The target is a DUF3846 domain-containing protein from Aeromonas, or possibly one domain of it. Its site is made mostly of loops and strands, with exposed hydrophobic side chains set among acidic and polar groups. The binder is an antibody Fv. All structures and binding effects described here are inferred by computation, not observed.

Target sequence: MRLFMKFSVQSLDVPVLMEDMVLMDPKRDRLSQLQSAVDDLIAVLHYGDGWALLMGDNAIGVYPSWRVPQDSKLFKFMPEHTYISGFPVCTGPVLLVHDDGTNFGGFTEAQLMKLLRS

Starting heavy (VH) and light (VL) sequences: VH: QVQLQQSGPGLVKPSQTLSLTCTVAGGSISVGSRAWSWIRQPAGKGLEWIGRIFYRGRTNYNPSLKSRVTISVDTSKNQFSLRLSSVTAEDTAVYYCARLDRHSSPSLAGMDVWGKGTTVTVSS VL: AIRMTQSPSSLSASVGDRVTITCQASQDIVASLNWYQQKPGKAPKLLIYVAEKLETGVPSRFSGSGFGTDFTFTISSLQPEDIATYYCQQYNGTTVTFGQGTKLEIK

The two are predicted to dock like this:
Amino acid sequence: MRLFMKFSVQSLDVPVLMEDMVLMDPKRDRLSQLQSAVDDLIAVLHYGDGWALLMGDNAIGVYPSWRVPQDSKLFKFMPEHTYISGFPVCTGPVLLVHDDGTNFGGFTEAQLMKLLRS
Amino acid sequence: QVQLQQSGPGLVKPSQTLSLTCTVAGGSISVGSRAWSWIRQPAGKGLEWIGRIFYRGRTNYNPSLKSRVTISVDTSKNQFSLRLSSVTAEDTAVYYCARLDRHSSPSLAGMDVWGKGTTVTVSS
Amino acid sequence: AIRMTQSPSSLSASVGDRVTITCQASQDIVASLNWYQQKPGKAPKLLIYVAEKLETGVPSRFSGSGFGTDFTFTISSLQPEDIATYYCQQYNGTTVTFGQGTKLEIK
């Protein structure tokens, strides 16, 4: 079973970060699944060591920006170029994905737990 | 270097549709720039955003104008356009087009290139 | 819609003075704020984007700061060519709103 994570915020007034584990269906097109998750084309926010943070290519003007909570799973992965005035900032949904050699074919829970502990 | 060239009539009668066009010179409207925007400014007053159209056709409009505004792109002419229906004297203003650029990041945006403006008067 | 309240509406200062203009959003816009300069008869010019980043070619005497609802634009040492009206502009979400503007004059 292969997964990716989706992080999203629904409201500007009381932003609550949603953290969703999403099943990557191996029988469906990988890119179309990721595009559906962000409701857009994909832009790469960060890529390293087979792990990537992705967002919608046109998220500005569709979604609000939000501050990544310090206690979230996402916080430790935020690259320095996303920091504004000392805080990591995202716009719209963000995906944490893994490239298993199949163009972001997804990760297992064991791989994610290993990444989170490092 | 990209320049925006504005065209359209400067005088429009009440109840008619104001139609303005902005031509992209020195670059392509289809290049991955974020959005193409319209802004207006009544004489002696501040700036009011009208709306924008994103590279792939999605639009955002000022809620106060939304029922009367259409922004469109013609890639074959390298142009984007504003239509504002049912105009009144309150629509008299200088109208600007502008490019919204992400400036190297999907989370960053500013209107970095502006047209010179078109003075539009709504009068009988 | 997100309202932007800019202060002051006008000000006069001497060459060499430090000038501060503030902008307050009616709700949290994080850092989705730009600053523009508009000289009489001209289109606006982008100076600062994302609250704090300087647009290419803009002199370093211009700066911005702020996060959330309260934003500040500063000219560290006012020059004669800085006579203009200055606007803040939010872009968080699907709408864009400008502040009402600050007219800056030299004494």
């Amino acid at each position: 079973m292969r997964l990716f994570m989706k992080f999203s915020v629904q409201s500007l007034d009381v932003p609550v970060l949603m953290e969703d584990m999403v099943l990557m269906d191996p029988k469906r097109d990988r890119l179309s699944q990721l595009q559906s998750a962000v409701d857009d084309l994909i832009a790469v926010l960060h890529y390293g060591d087979g792990w990537a943070l992705l967002m919608g290519d046109n998220a500005i003007g569709v979604y609000p920006s939000w501050r990544v909570p310090q206690d979230s799973k996402l916080f430790k992965f935020m690259p320095e170029h996303t920091y504004i005035s000392g805080f990591p900032v995202c716009t719209g949904p963000v995906l944490l994905v893994h490239d298993d050699g199949t163009n972001f074919g997804g990760f297992t829970e064991a791989q994610l737990m290993k990444l989170l502990r490092s | 270097q990209v320049q925006l060239q504005q065209s359209g009539p400067g005088l429009v009668k009440p109840s008619q549709t104001l139609s303005l066009t902005c031509t992209v010179a020195g670059g392509s409207i289809s290049v991955g720039s974020r959005a193409w925007s319209w802004i207006r400014q009544p004489a002696g007053k501040g700036l009011e955003w009208i709306g924008r159209i994103f590279y792939r056709g999605r639009t955002n409009y000022n809620p106060s104008l939304k029922s009367r505004v259409t922004i469109s792109v013609d890639t074959s002419k390298n142009q984007f356009s504003l239509r504002l229906s049912s105009v009144t004297a309150e629509d008299t203003a200088v109208y600007y087009c502008a490019r919204l650029d992400r400036h190297s990041s999907p989370s960053l945006a500013g209107m970095d290139v502006w047209g010179k403006g078109t003075t539009v008067t709504v009068s009988s | 819609a997100i309202r932007m309240t800019q202060s002051p509406s006008s000000l006069s200062a001497s060459v060499g003075d430090r000038v501060t203009i503030t902008c307050q959003a009616s709700q949290d816009i994080v850092a989705s704020l730009n600053w523009y300069q508009q000289k009489p008869g001209k289109a606006p010019k982008l100076l600062i984007y994302v609250a704090e980043k300087l647009e290419t070619g803009v002199p370093s005497r211009f700066s911005g700061s702020g996060f959330g609802t309260d934003f500040t634009f500063t000219i560290s040492s006012l020059q004669p060519e800085d006579i203009a009206t200055y606007y803040c502009q939010q872009y968080n979400g699907t709408t864009v709103t400008f502040g009402q503007g600050t007219k800056l004059e030299i004494k």

Numbering runs sequentially along each chain. Binder residues are marked heavy or light, and all others belong to the target. At the outset, the heavy chain's CDR-H2 lies against L41, G61 and V62, and its CDR-H3 against M55, D57 and I60. The light chain covers a stretch that includes P64, S65, I84, S85 and V89.

The first trial changes heavy R to Q at position 34, and the binder is predicted to hold the target about as before. Neither side chain makes a steady contact from this CDR-H1 position, so the lost charge seems to matter little in this pose. The starting design remains the current lead.

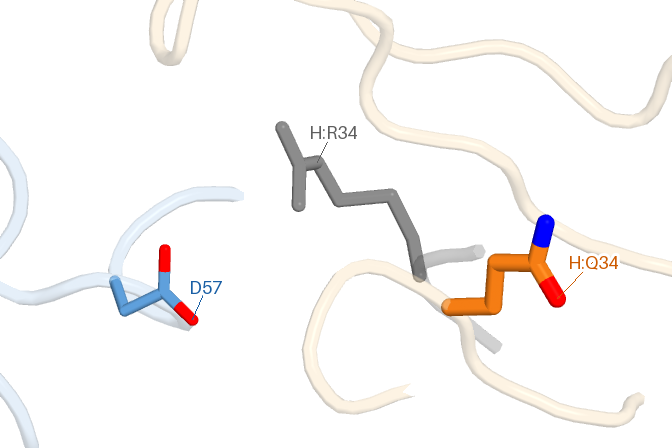
Heavy R to Q at position 34 near target D57, with the old side chain gray, the new one orange and target residues blue, as in all the close-ups. Only one of the repeated predictions is pictured each time, with dashes for its possible hydrogen bonds; the text counts only contacts that most of the models share.

Trial 2 changes heavy F to L at position 54, which strengthens the modelled interface. The phenylalanine rests on G61, whereas the leucine only grazes V62. Around it, heavy Y55 settles on N58, light D28 forms a salt bridge with R67 and light V30 reaches W66, while heavy R56 leaves L41. The smaller side chain may let its neighbours seat better. This becomes the current lead.

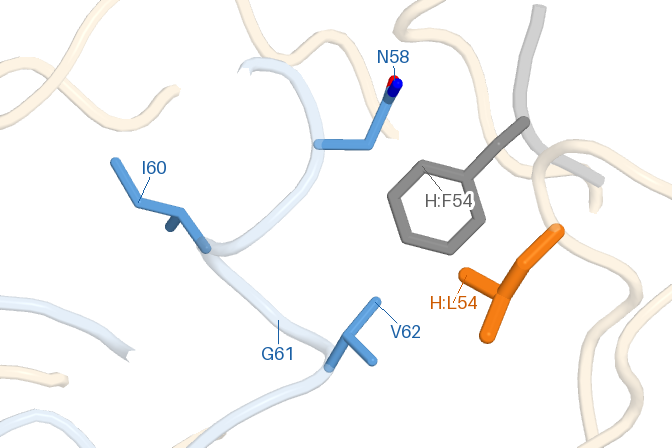
Heavy F to L at position 54, with target N58, I60, G61 and V62.

Trial 3 combines heavy Y to Q at position 55, heavy R to S at 102 and light N to R at 92. Predicted binding is weaker. Glutamine gives up the tyrosine's packing on L41 and scarcely reaches N58, and serine loses the arginine's hydrogen bond to N58. Light R92 still touches L12 and bonds to the S65 backbone, but leaves P64. Thinner cover around N58 is a plausible cause, and the changes are dropped.

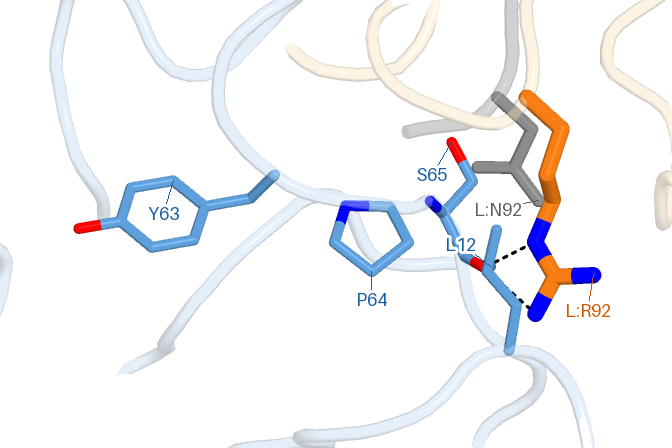
Light N to R at position 92, with target L12, Y63, P64 and S65.

In trial 4, heavy R to D at position 52, heavy L to Y at 108 and light N to Y at 92 stabilize the modelled complex. Light Y92 trades a hydrogen bond to the S65 backbone and contact with L12 for packing on P64 and S65, and aromatic rings generally sit well against proline. The heavy substitutions make little contact themselves, although CDR-H3 gains holds on M55, I60 and H81. Credit cannot be divided, and all three enter the current lead.

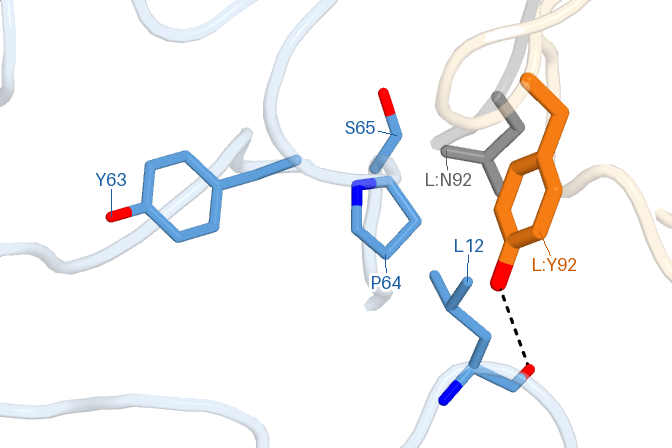
Light N to Y at position 92, with target L12, Y63, P64 and S65.

Trial 5 brings heavy A to N at position 109, light E to S at 52 and light T to K at 94. Predicted binding falls sharply, and the binder can no longer be placed reliably. In the current lead, light E52 lies on I84 and hydrogen-bonds to S85, light T94 rests on V62, and heavy A109 brushes I60. Serine may be too short to do the glutamate's work, but without a trustworthy structure this is conjecture. None is kept.

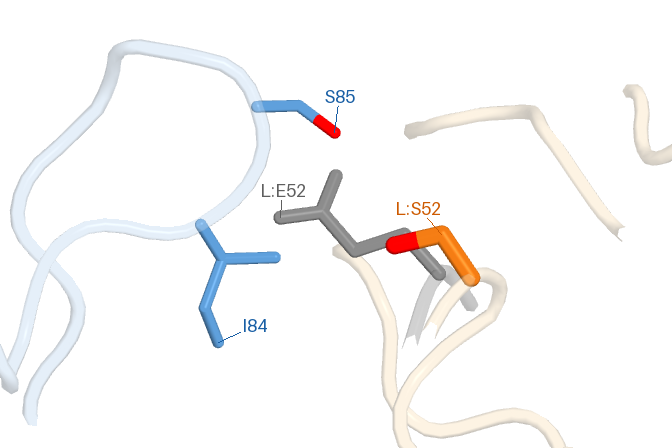
Light E to S at position 52, with target I84 and S85.

Trial 6 makes heavy S to P at position 104, heavy S to R at 105 and light G to N at 93, with a large predicted loss and an uncertain pose. Beforehand, heavy S104 sits on M55, heavy S105 hydrogen-bonds to H81, and light G93 skims the loop from G61 to P64. These small residues may occupy spaces that tolerate little bulk or backbone constraint. The set is discarded.

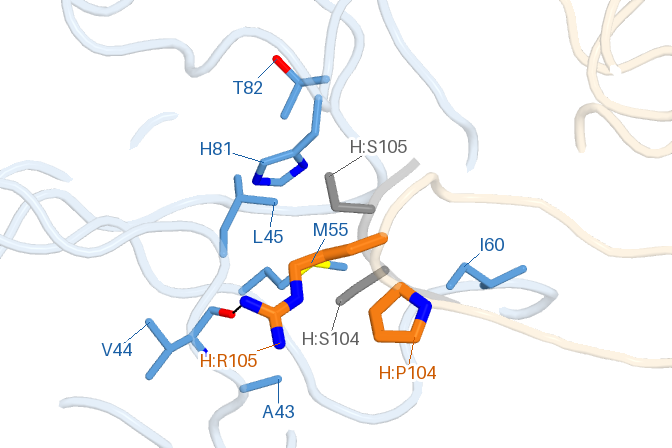
Heavy S to P at position 104 and S to R at 105, with target residues including L45, M55, H81 and T82.

Trial 7 changes heavy H to R at position 103, and the model gives a weaker interface. Both side chains merely brush I60, so the new charge finds no partner, and heavy L54 loses its packing on G61. The histidine stays.

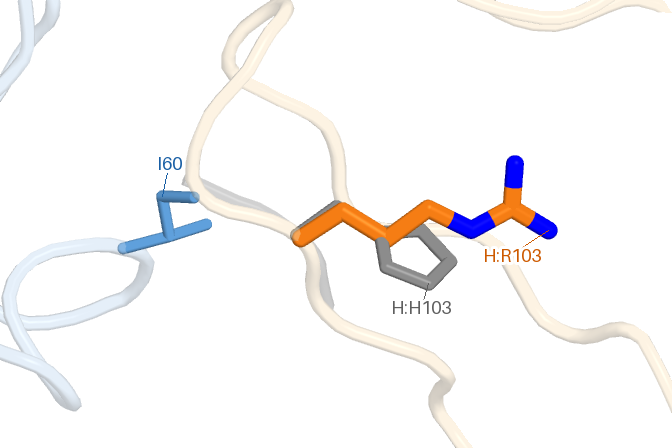
Heavy H to R at position 103, with target I60.

Following heavy A to G at position 109 and light Y to F at 91, trial 8 is predicted to bind more strongly. Light Y91 has no steady contact in the preceding model, but the phenylalanine packs on I60, a nonpolar partner suited to a ring without a hydroxyl. The glycine, like the alanine, hardly meets I60, though it may make room. Heavy R102 lets go of N58 and I60, and heavy S104 of M55, yet the pair becomes part of the current lead.

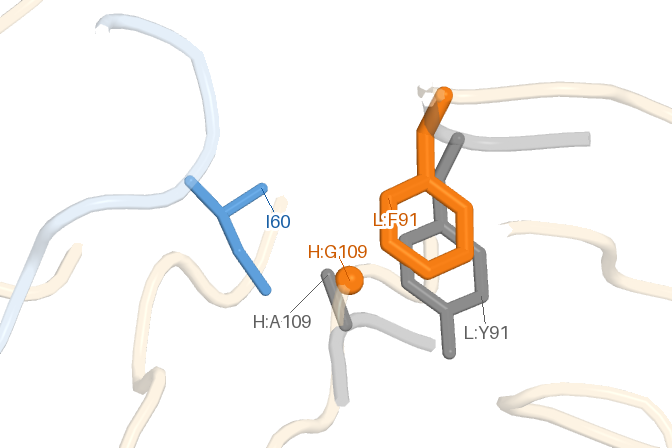
Light Y to F at position 91 and heavy A to G at 109, with target I60.

Trial 9 takes heavy L to F at position 54, L to E at 100 and H to R at 103. The modelled complex is greatly destabilized. The phenylalanine shifts from the leucine's faint contact with G61 and V62 to a faint one with I60, and the arginine loses the histidine's slight touch on D57 and N58. Heavy position 100 makes no steady target contact with either residue. The current lead stands.

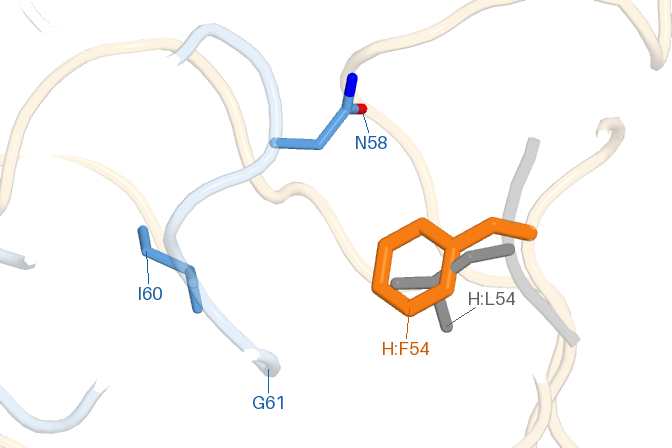
Heavy L to F at position 54, with the old binder laid onto the new pose and target N58, I60 and G61.

Trial 10 uses only heavy L to F at position 54 and H to R at 103, and predicted binding is looser than in the current lead. Heavy F54 packs on G61 and CDR-H3 regains contacts with M55, N58 and I60, so the contacts do not explain the loss. It is milder than in trial 9, which implicates heavy E100 there, perhaps because a charge disturbs the base of the loop. Neither change is retained.

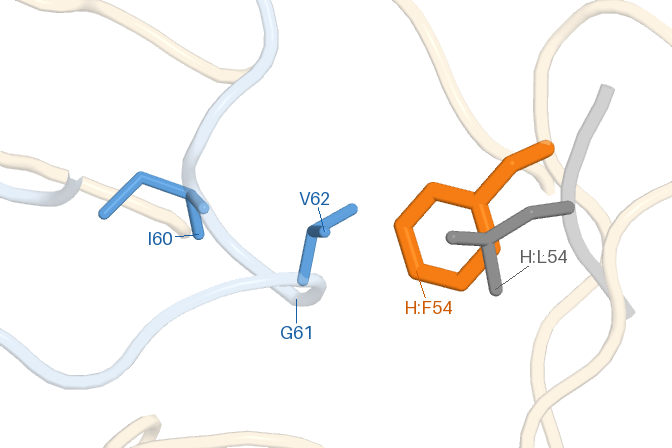
Heavy L to F at position 54, with target I60, G61 and V62.

Trial 11 pairs heavy D to R at position 52 with heavy H to R at 103, for a predicted loss in binding. Unlike the aspartate, heavy R52 packs on G61 and bonds to its backbone, but heavy N60 loses its own bond to that backbone. Heavy R103 has no steady partner. The new contact may simply displace an old one, and the pair is set aside.

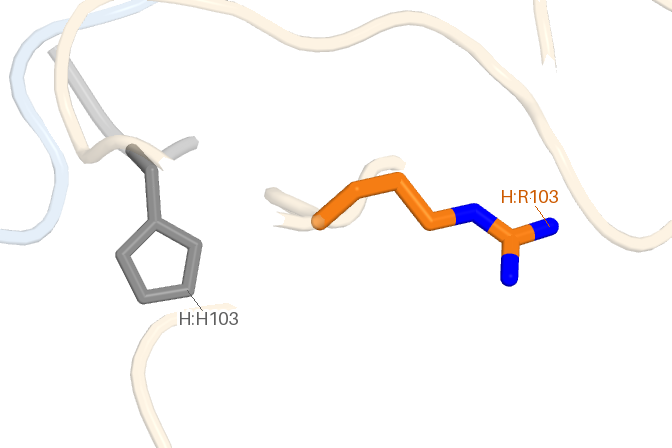
Heavy H to R at position 103, with the old binder laid onto the new pose and no target residue close enough to draw.

Trial 12 pairs heavy D to P at position 101 with heavy H to R at 103, and the model strengthens the interface. Where the histidine only skims the target, the arginine now packs on M55 and D57 and hydrogen-bonds to D57 through its own backbone. Heavy R34 also engages N58 and I60, while light T94 leaves V62. Heavy position 101 has no steady contact before or after. Since this arginine accompanies losses in trials without the proline, the proline probably shapes CDR-H3 to present it, although proline is never tried alone. Both join the current lead.

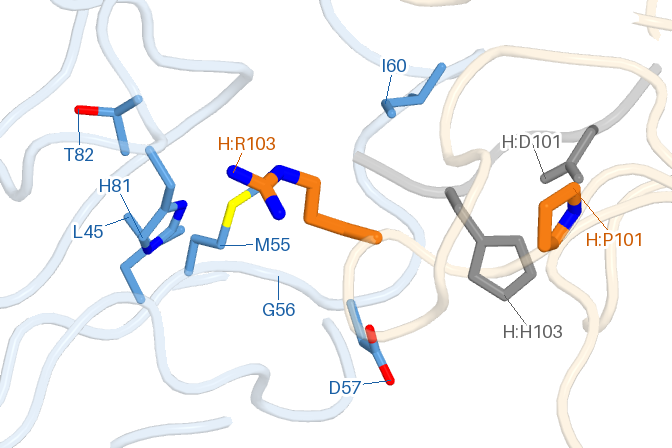
Heavy D to P at position 101 and H to R at 103, with target residues including M55, G56, D57 and I60.

Trial 13 changes heavy R to N at position 56, R to Y at 103 and Y to W at 108, and is expected to bind more weakly. Asparagine loses the arginine's salt bridge and hydrogen bond to D39. Heavy Y103 adds packing on L45 but keeps only part of the bonding to D57, and tryptophan rests on I60 as tyrosine does. Heavy Y55 also leaves L41. Larger rings apparently do not repay these losses, so the current lead is unchanged.

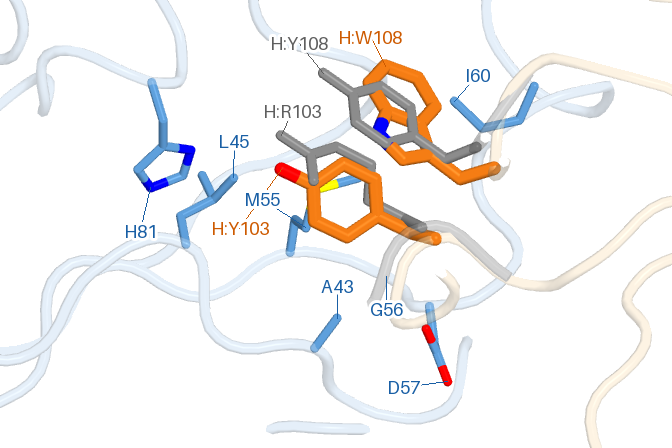
Heavy R to Y at position 103 and Y to W at 108, with target residues including L45, M55, D57 and I60.

With heavy L to R at position 54, Y to N at 55 and R to Y at 102, the predicted complex in trial 14 is far less stable and has no dependable pose. The changes remove the ring that covers L41 and N58 and the arginine that lies along D57 and bonds to N58. As in trial 3, replacing both may strip N58 of its partners. The variant is rejected.

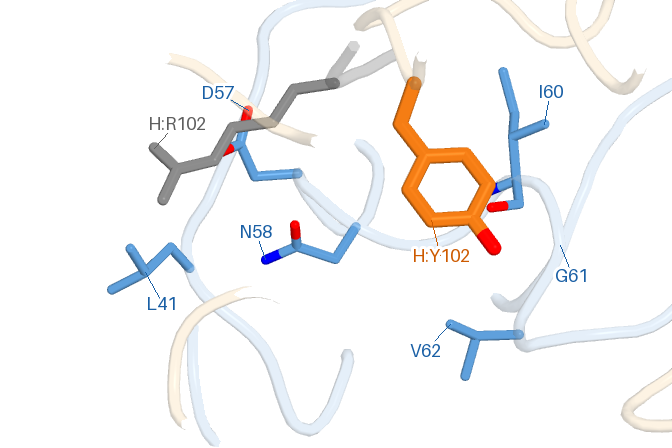
Heavy R to Y at position 102, with target residues including L41, D57, N58 and I60.

Trial 15 makes heavy Y to G at position 55, heavy Y to N at 108 and light Y to R at 92. Predicted binding is much looser. Glycine abandons L41 and N58, although asparagine still lies on I60. Light R92 exchanges P64 for contacts with L12 and S65, including backbone hydrogen bonds. Heavy R102 gains a salt bridge to D57 but leaves N58, and heavy R56 loses its bridge to D39. The new polar contacts seem a poor substitute for aromatic packing, and all three tyrosines stay.

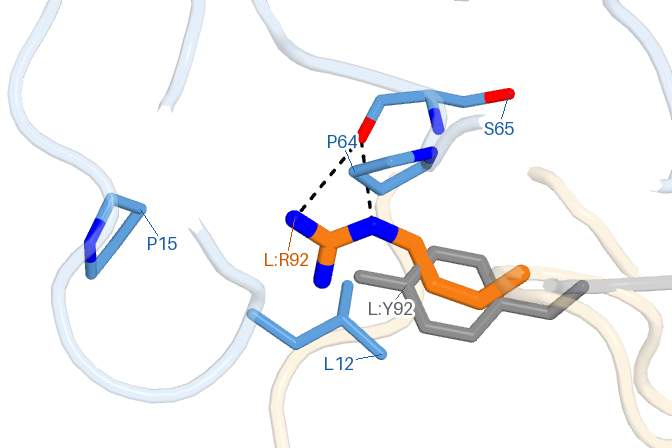
Light Y to R at position 92, with target L12, P15, P64 and S65.

Trial 16 changes heavy S to T at position 104 and light K to F at 53, greatly weakening the modelled interface. Threonine loses the serine's hydrogen bonds to D57, and neighbouring heavy R103 loses M55 and its backbone pairing with D57. The phenylalanine swaps the lysine's bond to the H81 backbone for packing on I84. An extra methyl may be enough to unseat the loop, but the light change could share the blame. Neither is adopted.

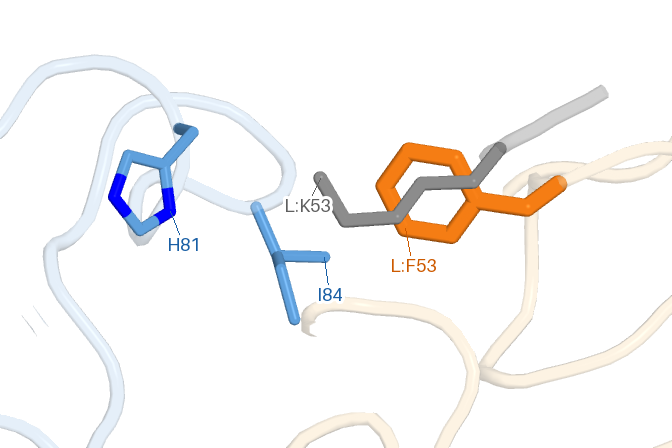
Light K to F at position 53, with target H81 and I84.

The best design is that of trial 12, with a confidently modelled interface and predicted binding far stronger than the start's. It carries heavy D52, L54, P101, R103, Y108 and G109, and light F91 and Y92.

Final sequences: VH: QVQLQQSGPGLVKPSQTLSLTCTVAGGSISVGSRAWSWIRQPAGKGLEWIGDILYRGRTNYNPSLKSRVTISVDTSKNQFSLRLSSVTAEDTAVYYCARLPRRSSPSYGGMDVWGKGTTVTVSS VL: AIRMTQSPSSLSASVGDRVTITCQASQDIVASLNWYQQKPGKAPKLLIYVAEKLETGVPSRFSGSGFGTDFTFTISSLQPEDIATYYCQQFYGTTVTFGQGTKLEIK

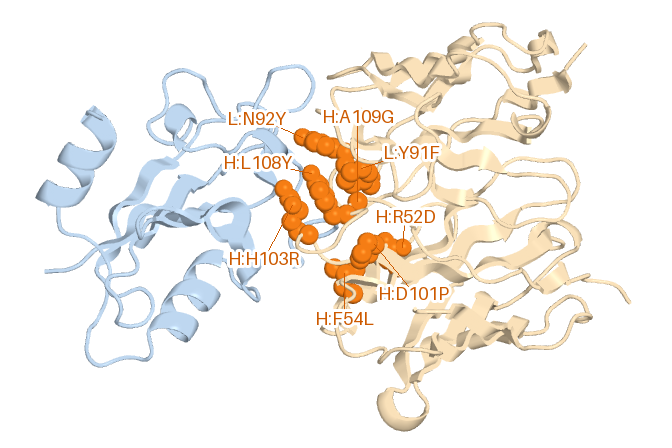
The whole final complex, with the target pale blue, the binder pale orange and the side chains that differ from the start as orange spheres.

The predictions favor a binder that grips the loop from D57 to I60 through both shape and hydrogen bonding. Heavy R102, R103 and a small S104 gather around D57, apparently supported by proline at heavy 101. Heavy Y55 covers L41 and N58, heavy R56 supplies a positive charge for D39, and heavy R34, heavy Y108 and light F91 meet I60. Leucine is preferred to phenylalanine at heavy 54. On the light side, the models favor an aromatic ring at 92 for P64, and retain light V30, A31, V50 and F67 over I84 and V89, with light E52 and K53 bonding to S85 and H81.

The predictions disfavor losing the ring at heavy 55, enlarging the serines at heavy 104 and 105, placing a charge at heavy 100, or using arginine at heavy 103 without the nearby proline. Most of these lessons rest on combined changes, so they are firmer for groups of residues than for any single position.